An asparagine in a surface loop stands out at this site on an archaeal PRC-barrel domain-containing protein. The starting antibody Fv surrounds it with polar VH side chains, which hydrogen-bond to both its side chain and its backbone. All structures and binding outcomes described here are computed, and none comes from an experiment.

Target sequence: MVKRLTNLTGIEIYTEDGCRVGELEDIVIDPENGKILGILIPKPSKKFLKRTNLDTESKIMLPYAAIKSIGDIVLVKNVVLGVKS

Starting design: VH: QVQLQQSGPDVVRPGVSVKISCKGSGYTFTHYFMHWVKQSHAKSLEWIGVINPKDGETKYNQKFKGKAAITVDKSSSTAYLELARLTSEDSAIYYCASQRSLEPMYYWGQGTSVTVSS VL: DIVLTQSPATLSVTPGDSVSLSCRASQTEQNFLHWYQQKSHESPRLLIKYALMRASGIPSRFSGSGSGTDFTLSINSVETEDFGMYFCQQYDYESTTFGAGTKLELK

Residues are numbered sequentially along each chain, not by an antibody numbering scheme. At the start, VH faces the target loop from Thr52 to Glu57, which includes this asparagine, Asn53. VL covers target Lys35, Leu37 and the region from Pro63 to Ala66, and both chains reach the target's C-terminal loop.

## Step 1: VH Arg100→Trp / VL Tyr93→Phe

VH Arg100, in CDR-H3, hydrogen-bonds to target Thr56 and the Asn53 backbone, lies against Leu54 and forms a salt bridge with target Glu57. VL Tyr93, in CDR-L3, contacts target Val79. The pair of mutations is predicted to weaken binding greatly.

The variant cannot be placed reliably on the target. Tryptophan lacks the charge and branched donor group of arginine, which is a likely cause, although the two mutations are not tested separately.

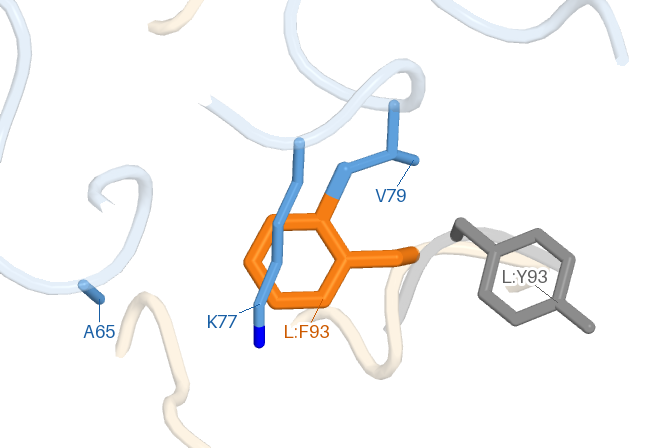
VL Tyr93→Phe is shown near target Ala65, Lys77 and Val79, with the old side chain gray, the new one orange and the target's residues blue. Only one of the repeated predictions is pictured each time, with dashes for its possible hydrogen bonds; some don't hold up in repeat predictions, and the text doesn't count them.

## Step 2: VH Asp55→Pro / VL Tyr91→Leu

VH Asp55, in CDR-H2, has no persistent target contact, while VL Tyr91, in CDR-L3, rests against target Leu81. In simulations of the complex, this variant is predicted to bind less favorably than the best design so far, still the starting one.

Its binding mode is uncertain. Proline may distort the CDR-H2 turn, or leucine may fit poorly in place of the ring.

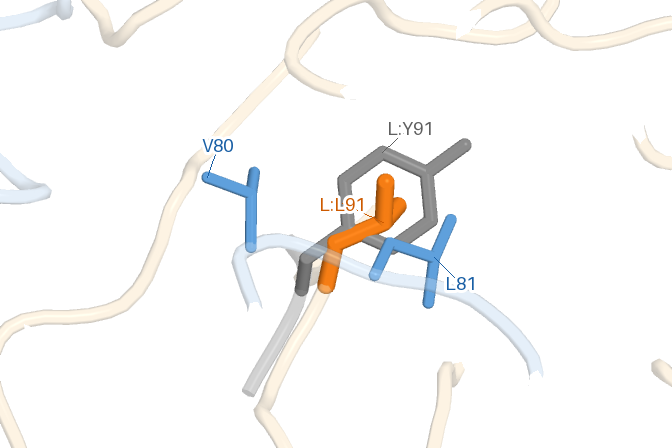
VL Tyr91→Leu is shown with target Val80 and Leu81.

## Step 3: VH His35→Ala

VH His35, at the end of CDR-H1, only grazes target Leu81. The alanine variant probably binds far worse, according to the prediction.

No dependable complex emerges, and so slight a contact does not explain the loss. This position usually lies near the VH–VL junction, where removing the ring could leave a cavity beneath the binding loops.

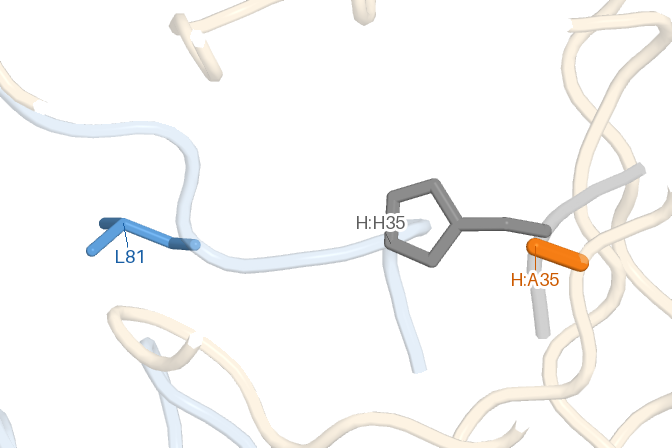
VH His35→Ala is shown with target Leu81.

## Step 4: VH His35→Met

The same histidine, at the edge of target Leu81, now becomes methionine. The computation flags a loss of affinity, though a smaller one than with alanine.

The placement is again unresolved. Methionine may refill some of the space without reproducing the flat shape or hydrogen bonding of histidine.

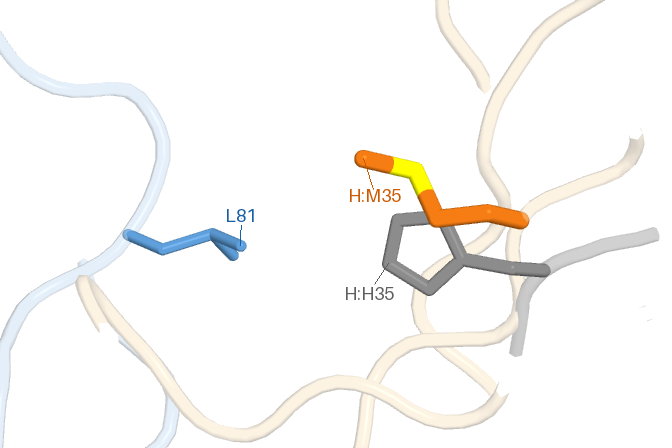
VH His35→Met is shown with target Leu81.

## Step 5: VL Tyr50→Leu

VL Tyr50, in CDR-L2, lies against target Pro63. With leucine here, the modelled interface binds far worse.

The new contacts cannot be assigned with confidence. Aromatic rings stack well on proline, and a branched aliphatic side chain presumably cannot supply that flat face.

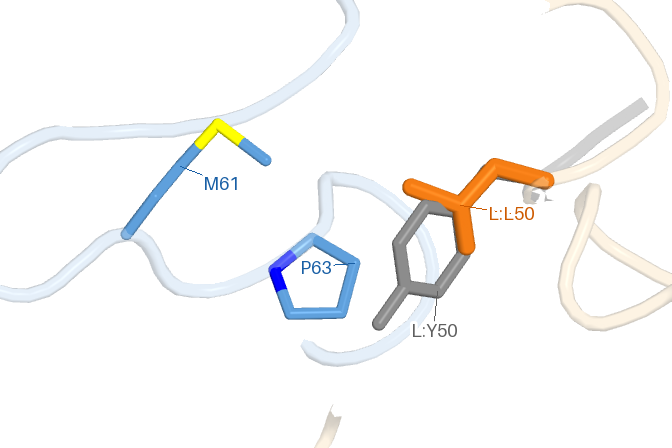
VL Tyr50→Leu is shown with target Met61 and Pro63.

## Step 6: VL Leu52→Arg

VL Leu52, also in CDR-L2, contacts target Lys35 and Leu37. The predicted effect of arginine on binding is strongly unfavorable.

The variant finds no well-defined position on the target. Arginine would bring a positive charge close to Lys35 and give up a compact nonpolar contact with Leu37, and either could contribute.

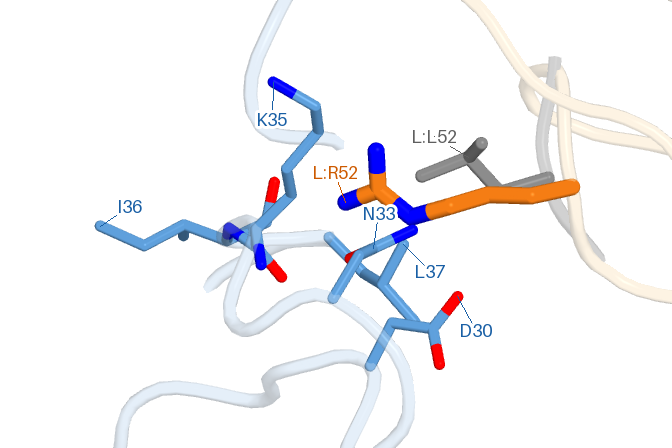
VL Leu52→Arg is shown with the variant laid onto the earlier design's pose, near target Asp30, Lys35 and Leu37.

## Step 7: VH His31→Gln

VH His31, in CDR-H1, rests against target Thr56. Glutamine is predicted to improve binding, and this variant becomes the best design so far.

Gln31 brushes the target from Asn53 to Thr56, and VL Phe32 gains a contact with target Lys77. A flexible amide may sit comfortably beside this polar loop, but such light contacts do not clearly account for the gain.

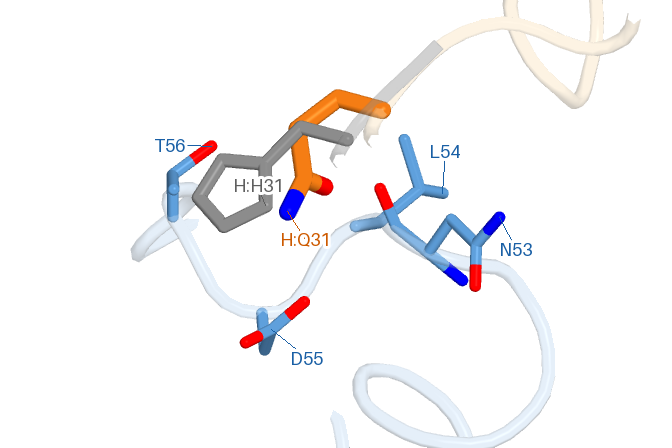
VH His31→Gln is shown with target Asn53, Leu54, Asp55 and Thr56.

## Step 8: VH Ser101→Asp / VL Tyr91→Leu

In the current design, VH Ser101 of CDR-H3 sits against target Thr52 and Leu54 and hydrogen-bonds to the Thr52 backbone. VL Tyr91 no longer holds a steady target contact. The variant is computed to bind far less favorably than the best design so far.

No reliable binding mode is found. Aspartate would put a charge in a close, partly nonpolar space, but Leu91, present in step 2 as well, may share responsibility.

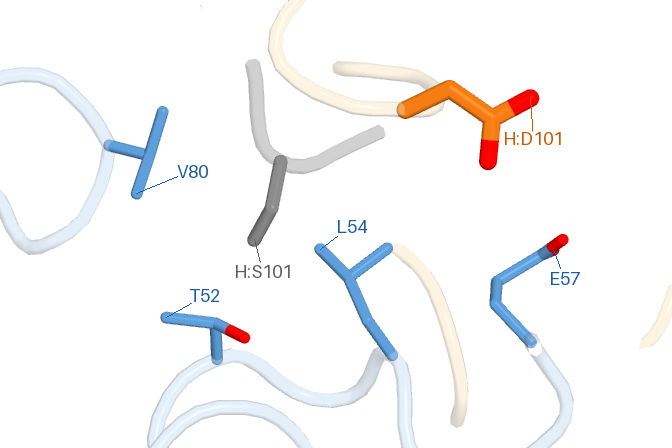
VH Ser101→Asp is shown with the variant laid onto the earlier design's pose, near target Thr52, Leu54, Glu57 and Val80.

## Step 9: VH Ser101→Glu

Here the serine beside target Thr52 and Leu54 is the only residue changed. The glutamate variant is expected to bind far worse.

Its position on the target is also uncertain. This single mutation suggests that the site has too little room, or too little access to water, for an acidic side chain.

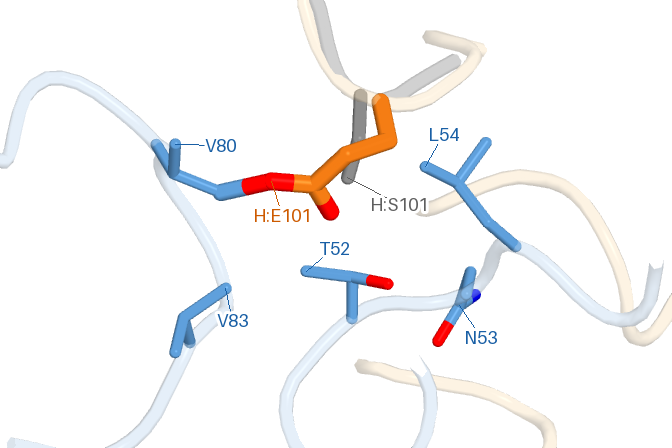
VH Ser101→Glu is shown with target Thr52, Asn53, Leu54, Val80 and Val83.

## Step 10: VL Tyr91→Glu

VL Tyr91, still without a lasting target contact, becomes glutamate. The computation flags a gain in affinity, and Glu91 is carried forward together with VH Gln31.

Glu91 makes no steady contact either. VL Gln30 regains the backbone hydrogen bond to target Lys77 that it had at the start, while VL Phe32 loses its contact with that lysine. The benefit appears indirect, perhaps arising from a shift in the neighboring loops.

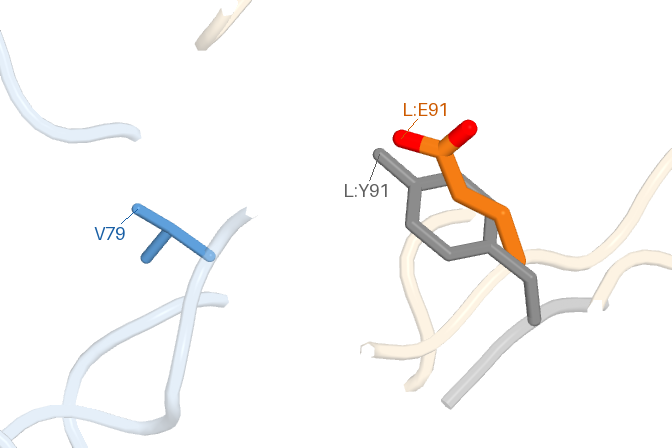
VL Tyr91→Glu is shown with target Val79.

## Step 11: VL Tyr93→Thr

VL Tyr93 now lies against target Asn78. With threonine, the modelled interface binds about the same, and tyrosine is retained.

Thr93 keeps the Asn78 contact, so the ring seems unnecessary for it. Elsewhere, VL Phe32 recovers target Lys77, and VH Thr30 loses a backbone hydrogen bond to target Asn53.

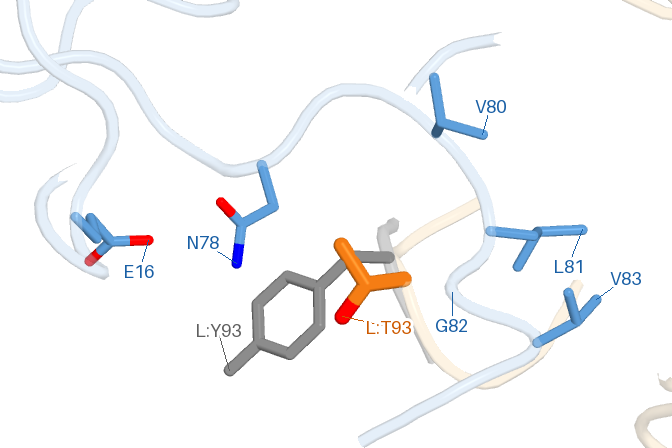
VL Tyr93→Thr is shown with target Asn78, Val80, Leu81 and Val83.

## Step 12: VH Asn52→Ile

VH Asn52, in CDR-H2, hydrogen-bonds to target Asn53. The predicted effect of isoleucine is neutral, and the mutation is not kept.

Ile52 has no persistent target contact. VH Lys54 stops lying against Asn53, and at target Lys77 the VL Gln30 hydrogen bond gives way to the VL Phe32 contact. The bond between the asparagines may be worth little more than hydrogen bonding to water.

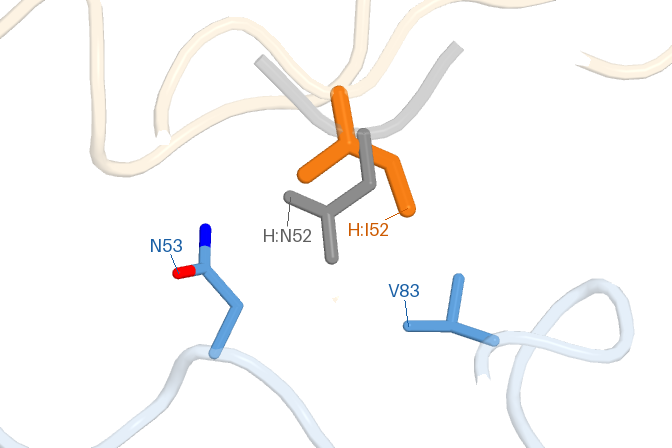
VH Asn52→Ile is shown with target Asn53 and Val83.

## Step 13: VH Thr30→Pro

VH Thr30, in CDR-H1, makes a backbone hydrogen bond to target Asn53. Proline has essentially no effect on predicted binding, so threonine stays.

Pro30 only skims Asn53, and VH Lys54 loses a hydrogen bond to the same residue. VL Phe32 again replaces VL Gln30 at target Lys77. As in step 12, individual bonds around Asn53 appear dispensable.

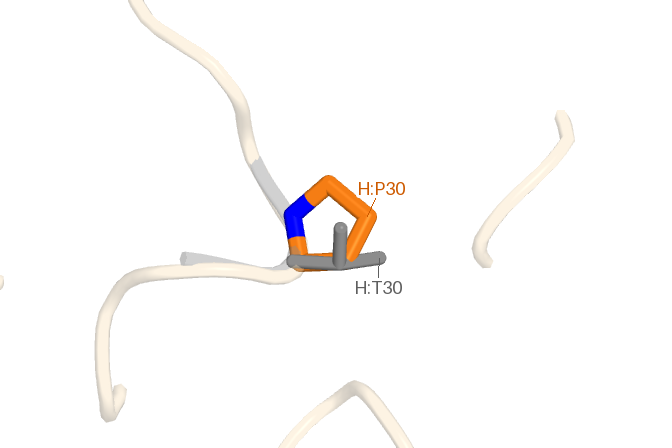
VH Thr30→Pro is shown, with no target residue close enough to be drawn.

## Step 14: VH Phe33→Tyr / VH Leu102→Val

VH Phe33, in CDR-H1, contacts target Asn53. VH Leu102, in CDR-H3, nestles among target Leu54, Ile60, Leu62 and Val79. In simulations, the double variant is predicted to bind far less favorably than the best design so far.

The complex is too uncertain to show new contacts. Valine may be too short to fill the hydrophobic pocket, and the tyrosine hydroxyl may crowd the interface, but their effects cannot be separated.

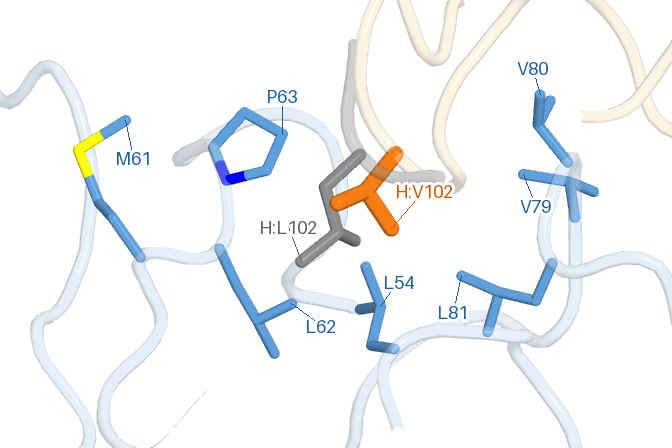
VH Leu102→Val is shown with target Leu54, Leu62, Pro63, Val79 and Val80.

## Step 15: VH Glu57→Tyr / VL Asn31→Pro

VH Glu57, in CDR-H2, touched target Lys84 at the start but now has no steady contact. VL Asn31, in CDR-L1, just reaches target Lys77. This variant probably binds better, as modelled, and both mutations are carried forward.

Tyr57 lies along target Gly82, Val83 and Lys84. VH Phe33 gains contacts with Gly82 and Val83, and VH Val50 with Gly82. A ring plausibly suits the flat backbone exposed at a glycine. Pro31 makes no lasting contact but could stiffen CDR-L1, so the gain belongs to the pair.

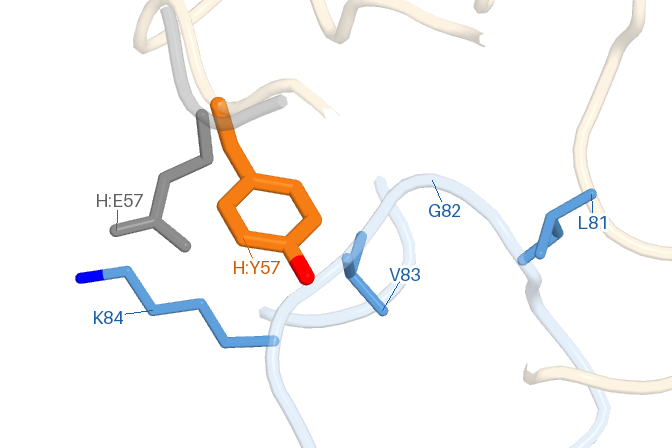
VH Glu57→Tyr is shown with target Leu81, Gly82, Val83 and Lys84.

## Step 16: VH Gln31→His / VH Ser101→Ala

VH Gln31, which lightly touches target Asn53, Asp55 and Thr56, reverts to histidine. VH Ser101 still contacts target Thr52 and Leu54 and bonds to the Thr52 backbone. The computation flags an affinity gain, and this variant becomes the best design so far.

His31 returns to Thr56. Ala101 gives up the hydrogen bond, keeps Thr52 and Leu54, and adds target Val80, while VH Phe33 shifts from target Asn53 to Thr52. A small nonpolar side chain would suit this space, consistent with steps 8 and 9, although the reversion may also contribute.

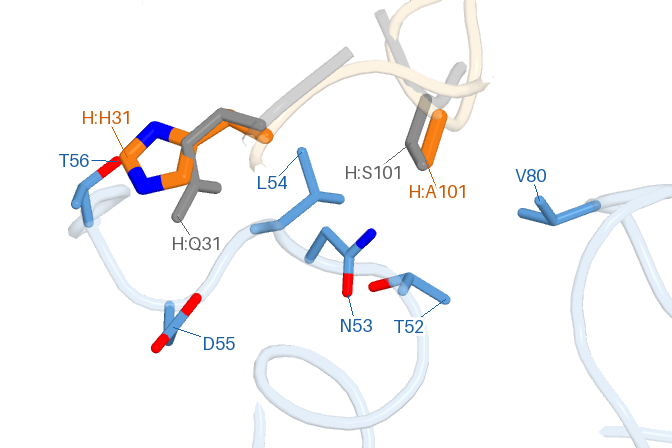
VH Gln31→His / VH Ser101→Ala is shown with target Thr52, Leu54, Thr56 and Val80.

## Step 17: VL Tyr93→Ser

VL Tyr93 now contacts target Asn78 and Ser85 and hydrogen-bonds to the backbones of Val83 and Ser85. With serine, the modelled interface binds about equally well, and tyrosine is retained.

Ser93 makes only glancing contact with target Asn78 and Leu81. The lost bonds may count for little because they involve a chain end that is probably mobile.

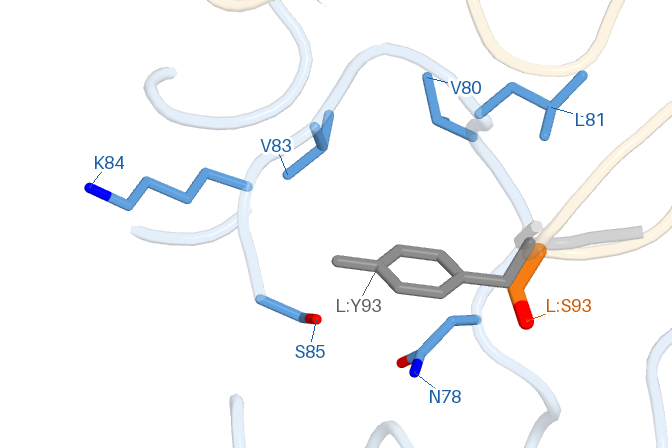
VL Tyr93→Ser is shown with target Asn78, Leu81, Val83 and Ser85.

## The resulting design

The best design overall comes from step 16. It differs from the start by VH Glu57→Tyr / VH Ser101→Ala / VL Asn31→Pro / VL Tyr91→Glu. It is predicted to bind far better than the starting design, and its interface is modelled with confidence.

Final design: VH: QVQLQQSGPDVVRPGVSVKISCKGSGYTFTHYFMHWVKQSHAKSLEWIGVINPKDGYTKYNQKFKGKAAITVDKSSSTAYLELARLTSEDSAIYYCASQRALEPMYYWGQGTSVTVSS VL: DIVLTQSPATLSVTPGDSVSLSCRASQTEQPFLHWYQQKSHESPRLLIKYALMRASGIPSRFSGSGSGTDFTLSINSVETEDFGMYFCQQEDYESTTFGAGTKLELK

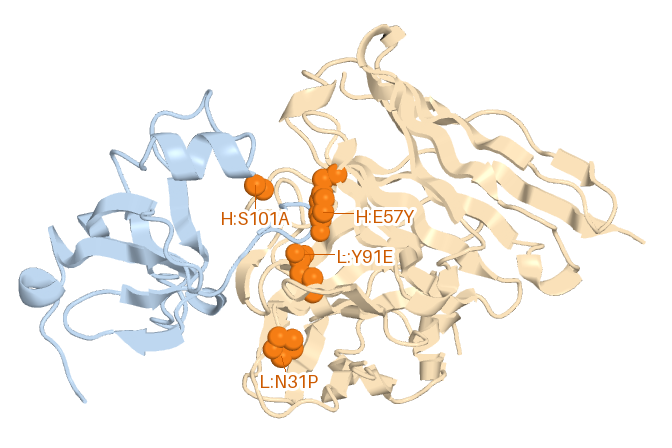
The whole final complex is shown with the target pale blue, the binder pale orange and the side chains that differ from the start as orange spheres.

## What the predictions favor

The predictions favor a CDR-H3 that matches both the polar and the nonpolar parts of the site. VH Arg100 supplies donors and a positive charge to the target loop from Asn53 to Glu57, a small uncharged residue at VH 101 fits among target Thr52, Leu54 and Val80, and VH Leu102 fills the pocket lined by target Leu54, Ile60, Leu62 and Val79. The evidence for Arg100, Ala101 and Leu102 rests on their contacts and on paired mutations.

Around this center, the favored design has aromatic VH Phe33 and Tyr57 over target Gly82 and Val83, an aromatic VL Tyr50 on target Pro63, and nonpolar VL Leu52 beside target Lys35 and Leu37. VH His35 and VL Glu91 are preferred despite little or no direct contact. VH 30, VH 52 and VL 93 tolerate the single substitutions tried, even where hydrogen bonds are lost.

The changes to avoid, on these predictions, are an acidic side chain at VH 101, arginine at VL 52, leucine in place of the ring at VL 50, and alanine or methionine at VH 35.